# Designing a nanobody against the toxin YafO

The target is YafO, a type II toxin-antitoxin toxin from Pseudomonadaceae: MPSVKVSDLFKEVSDWYAFYTVFHDYKLFGDLPDFFGRDEPLDLADMRHIHLARTAKIQARWSREKRQFNRTTPIGEPENDYWLIYAYDDVAEEYLLLTITGPDAHNRKEWGSYLRTILAEIVEPWILGRWTYPDID

The starting nanobody, numbered sequentially along its chain, is: QVQLQESGGGLVQAGGSLRLSCAASAADSLILSMGWYRQAPGKERAAAAAAFIGGRTYAADSVKGRFTISRDNAKNTVYLQMNSLKPEDTAVYYCAATTLSDFNAKYWGQGTQVTVSS

Folding the sequences together gives this model.
């Protein structure tokens, strides 16, 4: 059964534990929270993202979407465009929570360098076994 | 905007009990976490207990077994049952909450005084 770990960077999110508990139950038990949307790879190796329904209005719109894939954050509303960023090591069967990007998470000029730094300094060493993270629960 | 209304503080003898409550009003956003921080005279504010949206809870080592936090998601209300109170529990207790729409900010209540006499 996979495990879910939290990077030191993700602990800078003030309510990181709330996101951890929801993400853990989603990945391990399939409990999809109302505010998790499209969940897919980034074009950055083992890194992935989940769209976040930042407001009740977005959550209401997503409740009418049959498929999780269609639950996307609005590009035309950058103040509501936020992503949860994580990585998955399929050999170790381990998820690692990394950060939340936003506003304007789709903006590669704004967030691309930040995400490439996370890949190089956190994800790659973790995949290679240079970092380990303790169990949260 | 989130507004927090605290109640239940007061003066109690050592060994006694108090129950704090905090109701949150948040029209436009989901409350992710609710909890209690406390600040004793001359000390920094420190987390005492928290209840997370997924059902998990936290309690600081100094209060484990004595304080129990519970949460009513339908009312956006958190309760802190404080048993076996000690003089060192004397502090101002602040309700805190986080929201999905502003997950890097905490919203704070006005604080309620708890005084435990020996």
């Amino acid at each position: 059964m996979p495990s879910v770990k939290v990077s030191d960077l993700f602990k800078e999110v003030s309510d990181w534990y709330a996101f951890y508990t929801v993400f853990h139950d989603y990945k391990l038990f399939g409990d999809l929270p109302d505010f998790f949307g499209r969940d897919e790879p980034l074009d950055l190796a083992d890194m992935r993202h989940i769209h976040l329904a930042r407001t009740a209005k977005i959550q209401a719109r997503w409740s009418r979407e049959k498929r999780q894939f269609n639950r996307t954050t609005p590009i035309g509303e950058p103040e509501n465009d936020y992503w949860l960023i994580y990585a998955y090591d399929d050999v170790a069967e381990e998820y690692l929570l990394l950060t939340i990007t936003g506003p304007d998470a789709h903006n590669r000029k704004e967030w691309g360098s930040y995400l490439r730094t996370i890949l190089a300094e956190i994800v790659e060493p973790w995949i290679l076994g240079r970092w380990t993270y303790p169990d949260i629960d | 905007q989130v507004q927090l209304q605290e109640s239940g503080g007061g003066l109690v003898q050592a060994g006694g009990s108090l129950r704090l409550s905090c109701a949150a009003s948040a029209a436009d956003s989901l409350i992710l976490s609710m909890g209690w921080y406390r600040q004793a005279p001359g000390k920094e504010r420190a987390a005492a207990a928290a209840a997370f949206i997924g059902g998990r809870t936290y309690a600081a080592d100094s209060v484990k077994g004595r304080f129990t936090i519970s949460r009513d998601n339908a009312k956006n209300t958190v309760y802190l049952q404080m048993n076996s109170l000690k003089p060192e529990d004397t502090a101002v207790y602040y309700c805190a909450a986080t929201t999905l729409s502003d997950f890097n900010a905490k919203y704070w209540g006005q604080g309620t005084q708890v005084t435990v006499s020996s």

All structures and binding changes here are computed predictions, not measurements.

## Step 1

Problem: In the starting nanobody, the initial template, Phe52 rests against target Tyr17 and Ala18, Gly54 grazes target Thr21, and Thr98 hydrogen-bonds to target Asp15. What do Phe52Trp, Gly54Asp and Thr98Ile do to the interaction?

Solution: They are predicted to loosen it greatly, and the template stays. No reliable binding arrangement emerges, so contacts cannot explain the loss.

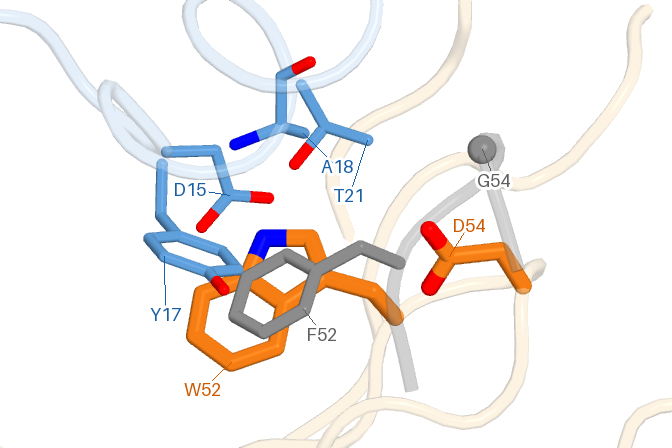
Phe52Trp and Gly54Asp near target Tyr17, Ala18 and Thr21, with old side chains gray, new ones orange and target residues blue. In every panel, a dashed line is a polar contact in that particular model; only those that persist from model to model count as bonds in the text.

## Step 2

Problem: Binder Gly54 grazes target Thr21, and binder Ser101 makes a backbone hydrogen bond with target Arg54. Binder Phe103 makes one with target Ser14 and touches target Phe19, Tyr82 and Ile100. Which is predicted to bind more tightly, the template or the Gly54Ser, Ser101Ala, Phe103Leu variant?

Solution: The variant, by a wide computed margin, and it becomes the template. Its Ser54 touches and hydrogen-bonds to target Thr21, while Ala101 keeps the backbone bond. Binder Leu103 retains the hydrophobic contacts but loses the bond to target Ser14. The new hydroxyl plausibly helps, though no replacement is tested alone.

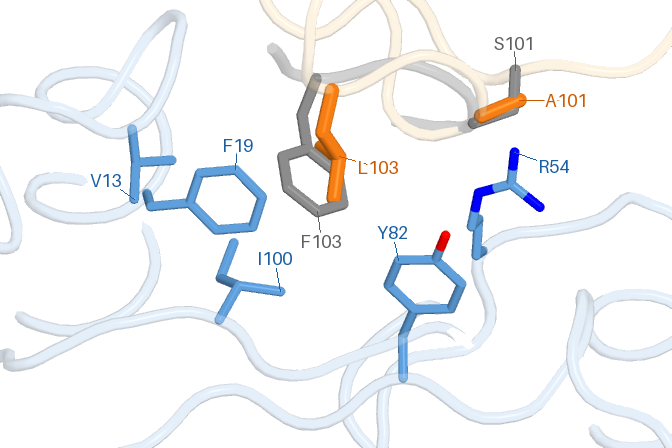
Phe103Leu and Ser101Ala near target Phe19, Arg54, Tyr82 and Ile100.

## Step 3

Problem: Binder Phe52 touches target Tyr17 and Ala18. In CDR3, Leu100 lies against target Phe19, Phe35 and Arg54, and Leu103 against target Phe19, Tyr82 and Ile100. Is binding tighter, looser or the same with Phe52Leu, Leu100Tyr and Leu103Phe?

Solution: Much looser in the prediction, so the template stays. The variant finds no dependable fit. Larger rings may crowd target Phe19, or binder position 52 may miss its ring.

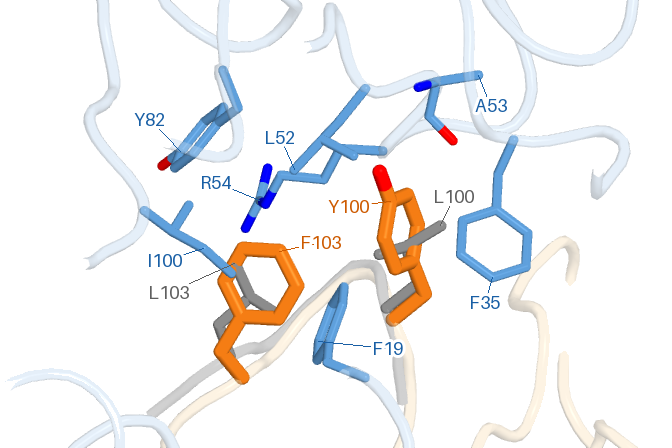
Leu100Tyr and Leu103Phe near target Phe19, Phe35, Arg54 and Tyr82.

## Step 4

Problem: Binder Phe52 touches target Tyr17 and Ala18, binder Tyr58 has no lasting contact, and binder Thr98 hydrogen-bonds to target Asp15. How do Phe52Tyr, Tyr58Trp and Thr98Ile affect the interaction?

Solution: They tighten the modelled interaction and are carried forward. Binder Tyr52 keeps the same partners, Trp58 makes no steady contact, and Ile98 touches target Asp15 without the hydrogen bond. In CDR1, Ser29 and Leu30 gain hydrogen bonds to target Gln59, and Leu32 reaches target Ala18. Binder Leu103 loses target Ile100. These distant changes suggest that the nanobody settles a little differently, which may explain the gain.

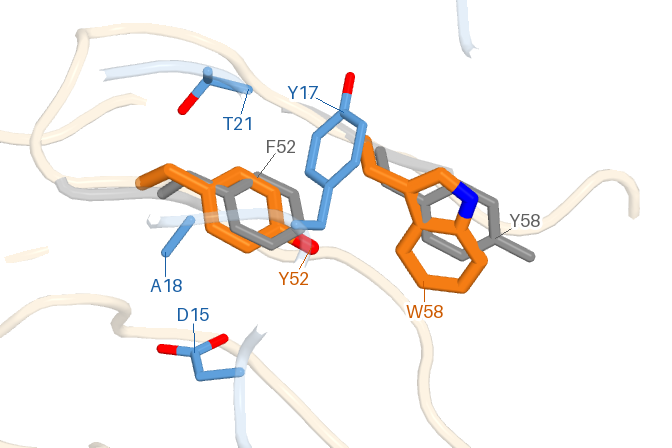
Phe52Tyr and Tyr58Trp with target Asp15, Tyr17, Ala18 and Thr21.

## Step 5

Problem: Binder Leu32 and Leu100 both touch target Phe19 and Phe35. Binder Arg56 hydrogen-bonds to target His24 and forms salt bridges with target Asp25 and Asp137. Does the prediction favor the template or the Leu32Met, Arg56Lys, Leu100Ser variant?

Solution: The template is expected to bind far more tightly and remains. The variant cannot be placed with confidence. Serine probably leaves the target's rings uncovered, and lysine keeps the charge but lacks arginine's broad hydrogen-bonding group.

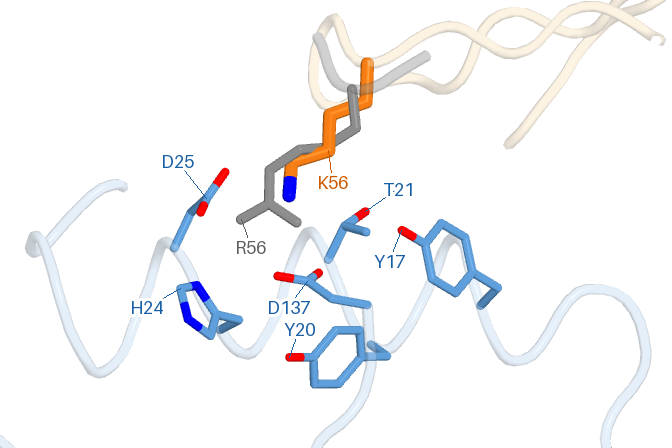
Arg56Lys near target Thr21, His24, Asp25 and Asp137.

## Step 6

Problem: Binder Ser54 hydrogen-bonds to target Thr21. In CDR3, Thr99 has no stable partner and Asn104 brushes target Ser14. What is the verdict on Ser54Gly, Thr99Ile and Asn104Asp: tighter, looser or the same?

Solution: Far looser, as computed, and the template is kept. No convincing complex forms. Losing the serine hydroxyl may contribute, but the other replacements cannot be excluded.

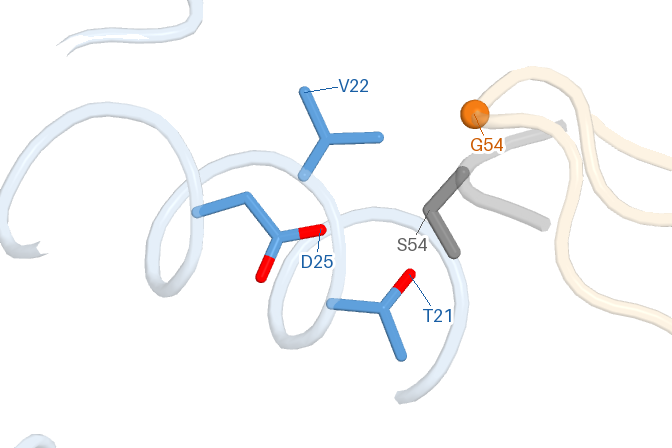
Ser54Gly near target Thr21, Val22 and Asp25.

## Step 7

Problem: Binder Asn104 brushes target Ser14, while its neighbors Ala105 and Lys106 make no lasting contact. What do Asn104Asp, Ala105Asn and Lys106Gln do to the interaction?

Solution: They are predicted to tighten it, giving a new template. Binder Asp104 hydrogen-bonds to target Ser14, binder Asn105 and Gln106 have no steady partners, and binder Leu32 loses target Ala18. A carboxylate is a good hydrogen-bond acceptor and may explain the gain, although it is not isolated. Asn104Asp also appears in step 6, so that loss probably involves its companions.

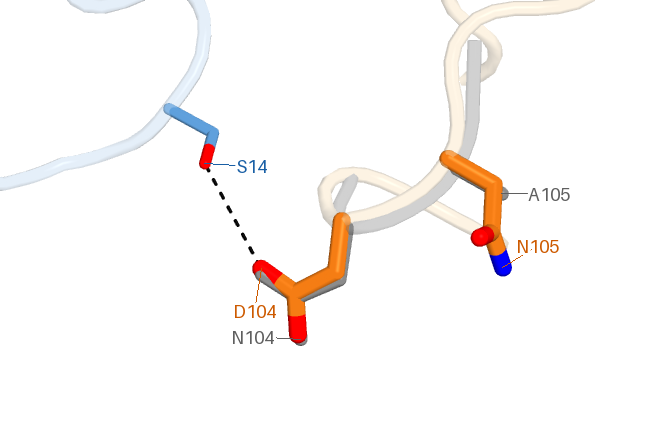
Asn104Asp and Ala105Asn with target Ser14.

## Step 8

Problem: Binder Leu30 touches target Phe35 and Gln59. In CDR2, Tyr52 touches target Tyr17 and Ala18, and Ser54 bonds to target Thr21. Which should bind more tightly, the Leu30Ser, Tyr52Phe, Ser54Asn variant or the template?

Solution: The template, by a large predicted margin, so it stays. Binder Ser30 bonds to target Gln59 but leaves Phe35, binder Phe52 keeps its partners, and binder Asn54 trades target Thr21 for Val22. Hydrogen bonds from binder Ser29 to target Gln59 and binder Arg56 to target His24 disappear. The cost likely combines lost hydrophobic cover with lost polar contacts.

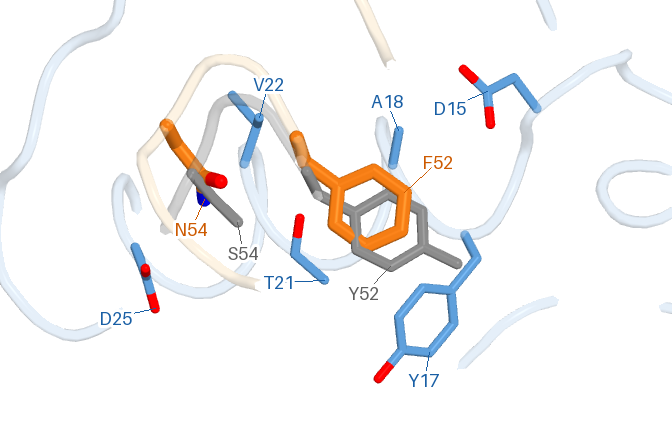
Tyr52Phe and Ser54Asn near target Tyr17, Ala18, Thr21 and Val22.

## Step 9

Problem: Binder Ile53 and Leu100 touch target Phe35, while binder Leu100 and Leu103 touch target Phe19 and Arg54. Do Ile53Tyr, Leu100Ser and Leu103Pro make binding tighter, looser or the same?

Solution: Much looser, the model predicts, and the template stands. With no trustworthy structure, the likely explanation is that serine removes nonpolar surface while proline constrains the CDR3 backbone.

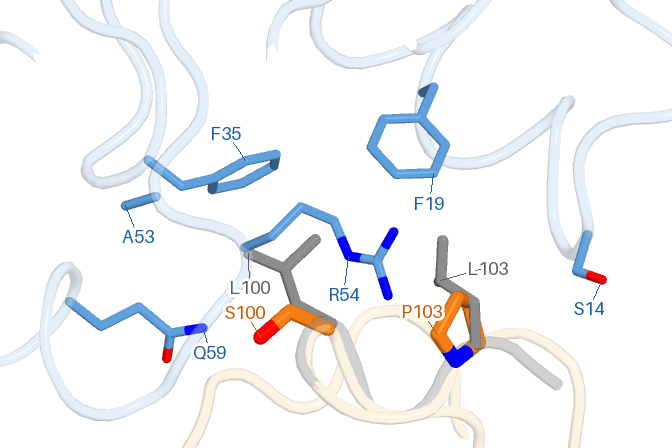
Leu100Ser and Leu103Pro, laid onto the template's pose, near target Phe19, Phe35 and Arg54.

## Step 10

Problem: Binder Tyr52 lies against target Tyr17 and Ala18, binder Ser54 bonds to target Thr21, and binder Leu103 touches target Phe19 and Arg54. How do Tyr52Gly, Ser54Gly and Leu103Phe change the interaction?

Solution: They sharply loosen the predicted interaction and are dropped. The variant's placement is uncertain. Glycines strip away side chains that meet the target helix and may make CDR2 too flexible.

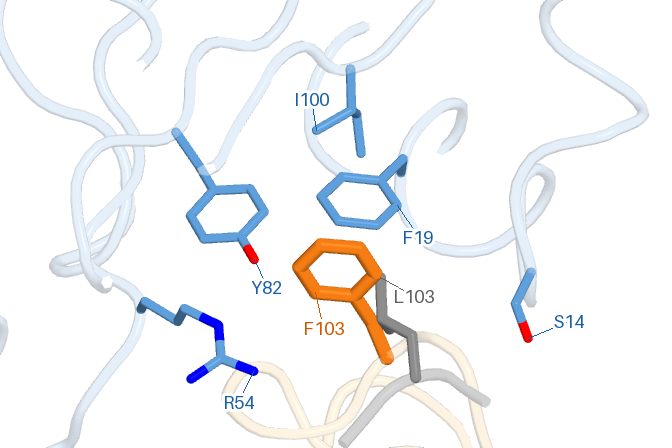
Leu103Phe near target Ser14, Phe19 and Arg54.

## Step 11

Problem: Binder Leu32 touches target Asp15, Phe19 and Phe35. In CDR2, Ile53 touches target Phe35 and Ser54 bonds to target Thr21. Between the template and the Leu32Met, Ile53Leu, Ser54Arg variant, which is modelled to bind more tightly?

Solution: The template leads by far in the prediction and is retained. Binder Met32 exchanges target Asp15 for Ala18, and binder Leu53 moves from target Phe35 to Val22. The new arginine forms salt bridges with target Asp25 and Asp31, but the bonds to target Thr21 and Gln59 vanish. The added charge pairs apparently cannot repay those losses.

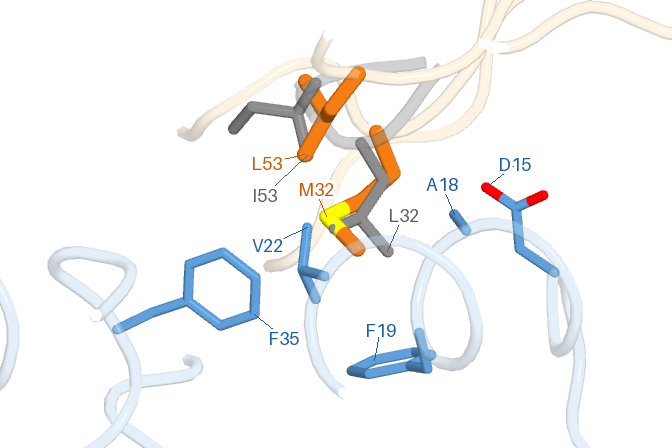
Leu32Met and Ile53Leu near target Ala18, Phe19, Val22 and Phe35.

## Step 12

Problem: Binder Ser54 and Asp104 hydrogen-bond to target Thr21 and Ser14, respectively, and binder Leu103 touches target Phe19 and Arg54. Is binding tighter, looser or the same after Ser54Gly, Leu103Ile and Asp104Asn?

Solution: Far looser by prediction, leaving the template unchanged. No reliable complex emerges. The hydrogen bonds may be lost, and isoleucine, which branches nearer the backbone, may fit differently from leucine.

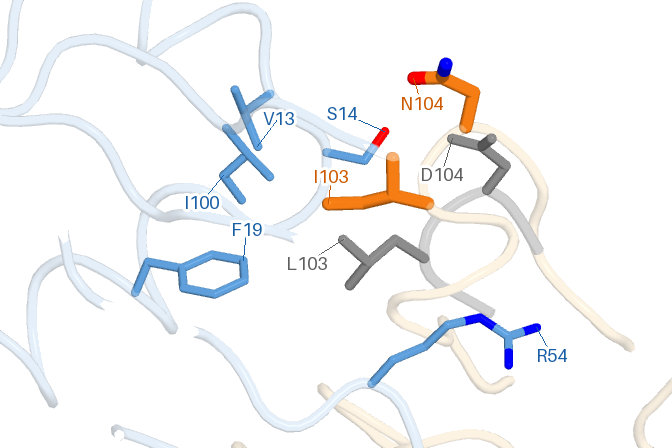
Leu103Ile and Asp104Asn near target Ser14, Phe19 and Arg54.

## Step 13

Problem: Binder Tyr52 meets target Tyr17 and Ala18, binder Ser54 meets target Thr21, and binder Leu103 meets target Phe19 and Arg54. What do Tyr52Phe, Ser54Gly and Leu103Phe do to the interaction?

Solution: They are computed to loosen it greatly, so the template stays. No clear binding arrangement appears. All three restore starting residues that once supported a modelled interface, so the loss may reflect undoing earlier gains more than an outright clash.

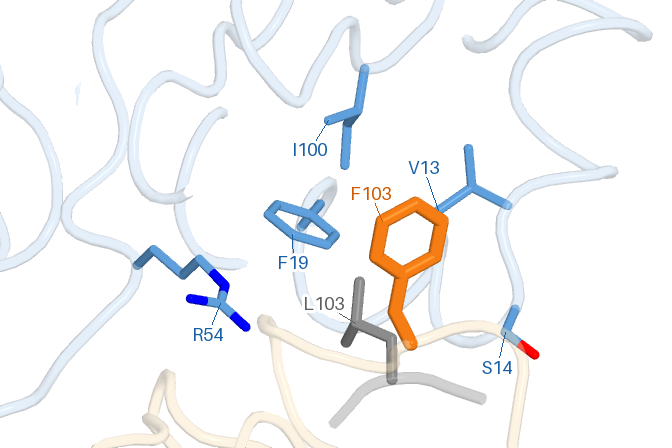
Leu103Phe near target Val13, Phe19, Arg54 and Ile100.

## Step 14

Problem: Binder Leu30 touches target Phe35 and Gln59, binder Arg56 engages target Thr21, His24, Asp25 and Asp137, and binder Ala101 bonds backbone to backbone with target Arg54. Which is expected to bind more tightly, the template or the Leu30Thr, Arg56Ala, Ala101Gly variant?

Solution: The template, which stays, as the variant's predicted binding is weaker. Binder Thr30 still touches target Phe35 and bonds to Gln59, and binder Gly101 keeps the backbone bond. Binder Ala56 retains only target Thr21, while binder Ser29 and Ile53 lose target Gln59 and Phe35, respectively. The missing salt bridges are a plausible cause.

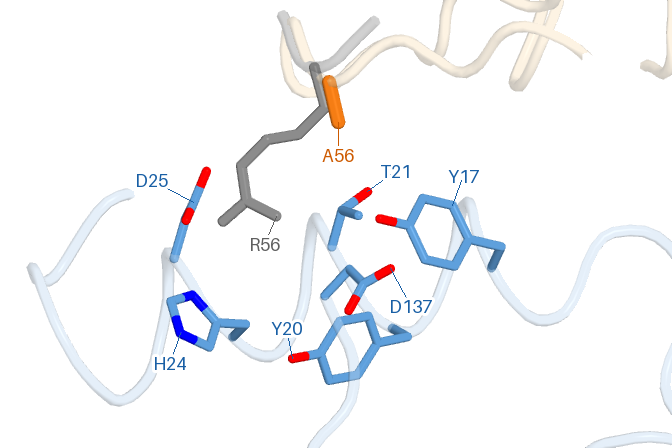
Arg56Ala near target Thr21, His24, Asp25 and Asp137.

## Step 15

Problem: Binder Asp28 skims target Ala56 and Gln59. Binder Ser33 hydrogen-bonds to target Asp15, which binder Ile98 also touches. What is the verdict on Asp28Glu, Ser33Thr and Ile98Val: tighter, looser or the same?

Solution: About the same in the model, and the template is kept. Binder Glu28 remains peripheral, Thr33 keeps the hydrogen bond, and Val98 still touches target Asp15, although binder Leu32 no longer does. These conservative replacements seem to preserve the relevant chemistry.

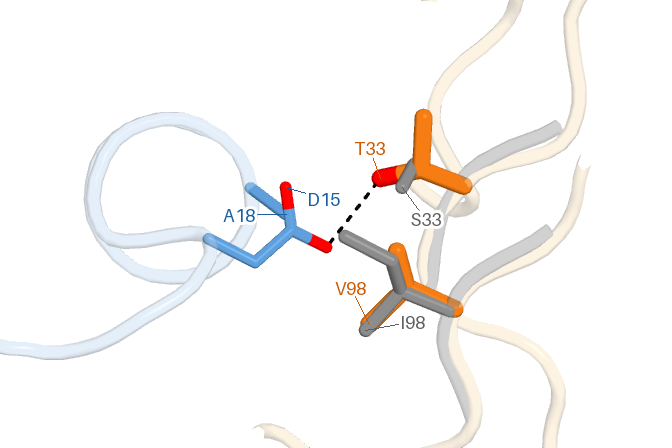
Ser33Thr and Ile98Val near target Asp15 and Ala18.

## What YafO wants from a binder

The best design comes from step 7 and is predicted to bind far more tightly than the start. It carries Phe52Tyr, Gly54Ser, Tyr58Trp, Thr98Ile, Ser101Ala, Phe103Leu, Asn104Asp, Ala105Asn and Lys106Gln.

Its sequence is: QVQLQESGGGLVQAGGSLRLSCAASAADSLILSMGWYRQAPGKERAAAAAAYISGRTWAADSVKGRFTISRDNAKNTVYLQMNSLKPEDTAVYYCAAITLADLDNQYWGQGTQVTVSS

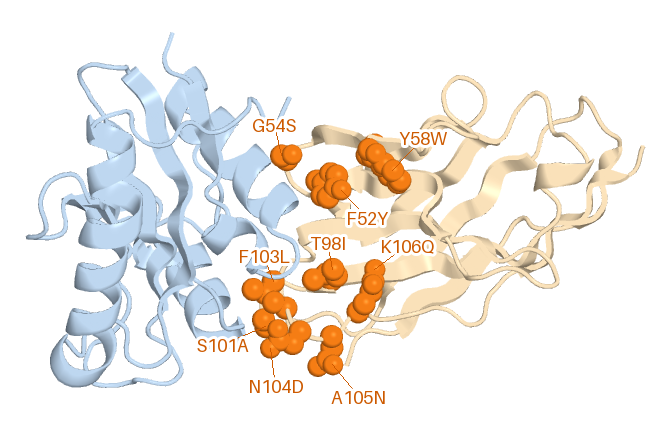
The whole final complex, with the target pale blue, the binder pale orange and side chains that differ from the start as orange spheres.

Because the replacements come in groups, preferences at single positions are inferences. The predictions favor aliphatic side chains over target Phe19 and Phe35, supplied by binder Leu30, Leu32, Ile53, Leu100 and Leu103. Along the target helix, they favor binder Tyr52 against target Tyr17 and Ala18, the small hydroxyl side chain of binder Ser54 at target Thr21, and binder Arg56 reaching target His24, Asp25 and nearby Asp137.

Hydrogen bonds complete the modelled interface: binder Ser29 and Leu30 with target Gln59, a hydroxyl at binder position 33 with target Asp15, binder Asp104 with target Ser14, and the CDR3 backbone with target Arg54. Binder positions 28, 33 and 98 tolerate conservative changes.

The predictions disfavor combinations that replace binder Ser54 or Arg56, put polar residues at binder positions 30 or 100, remove the ring at 52, or exchange the leucines at 32 or 103.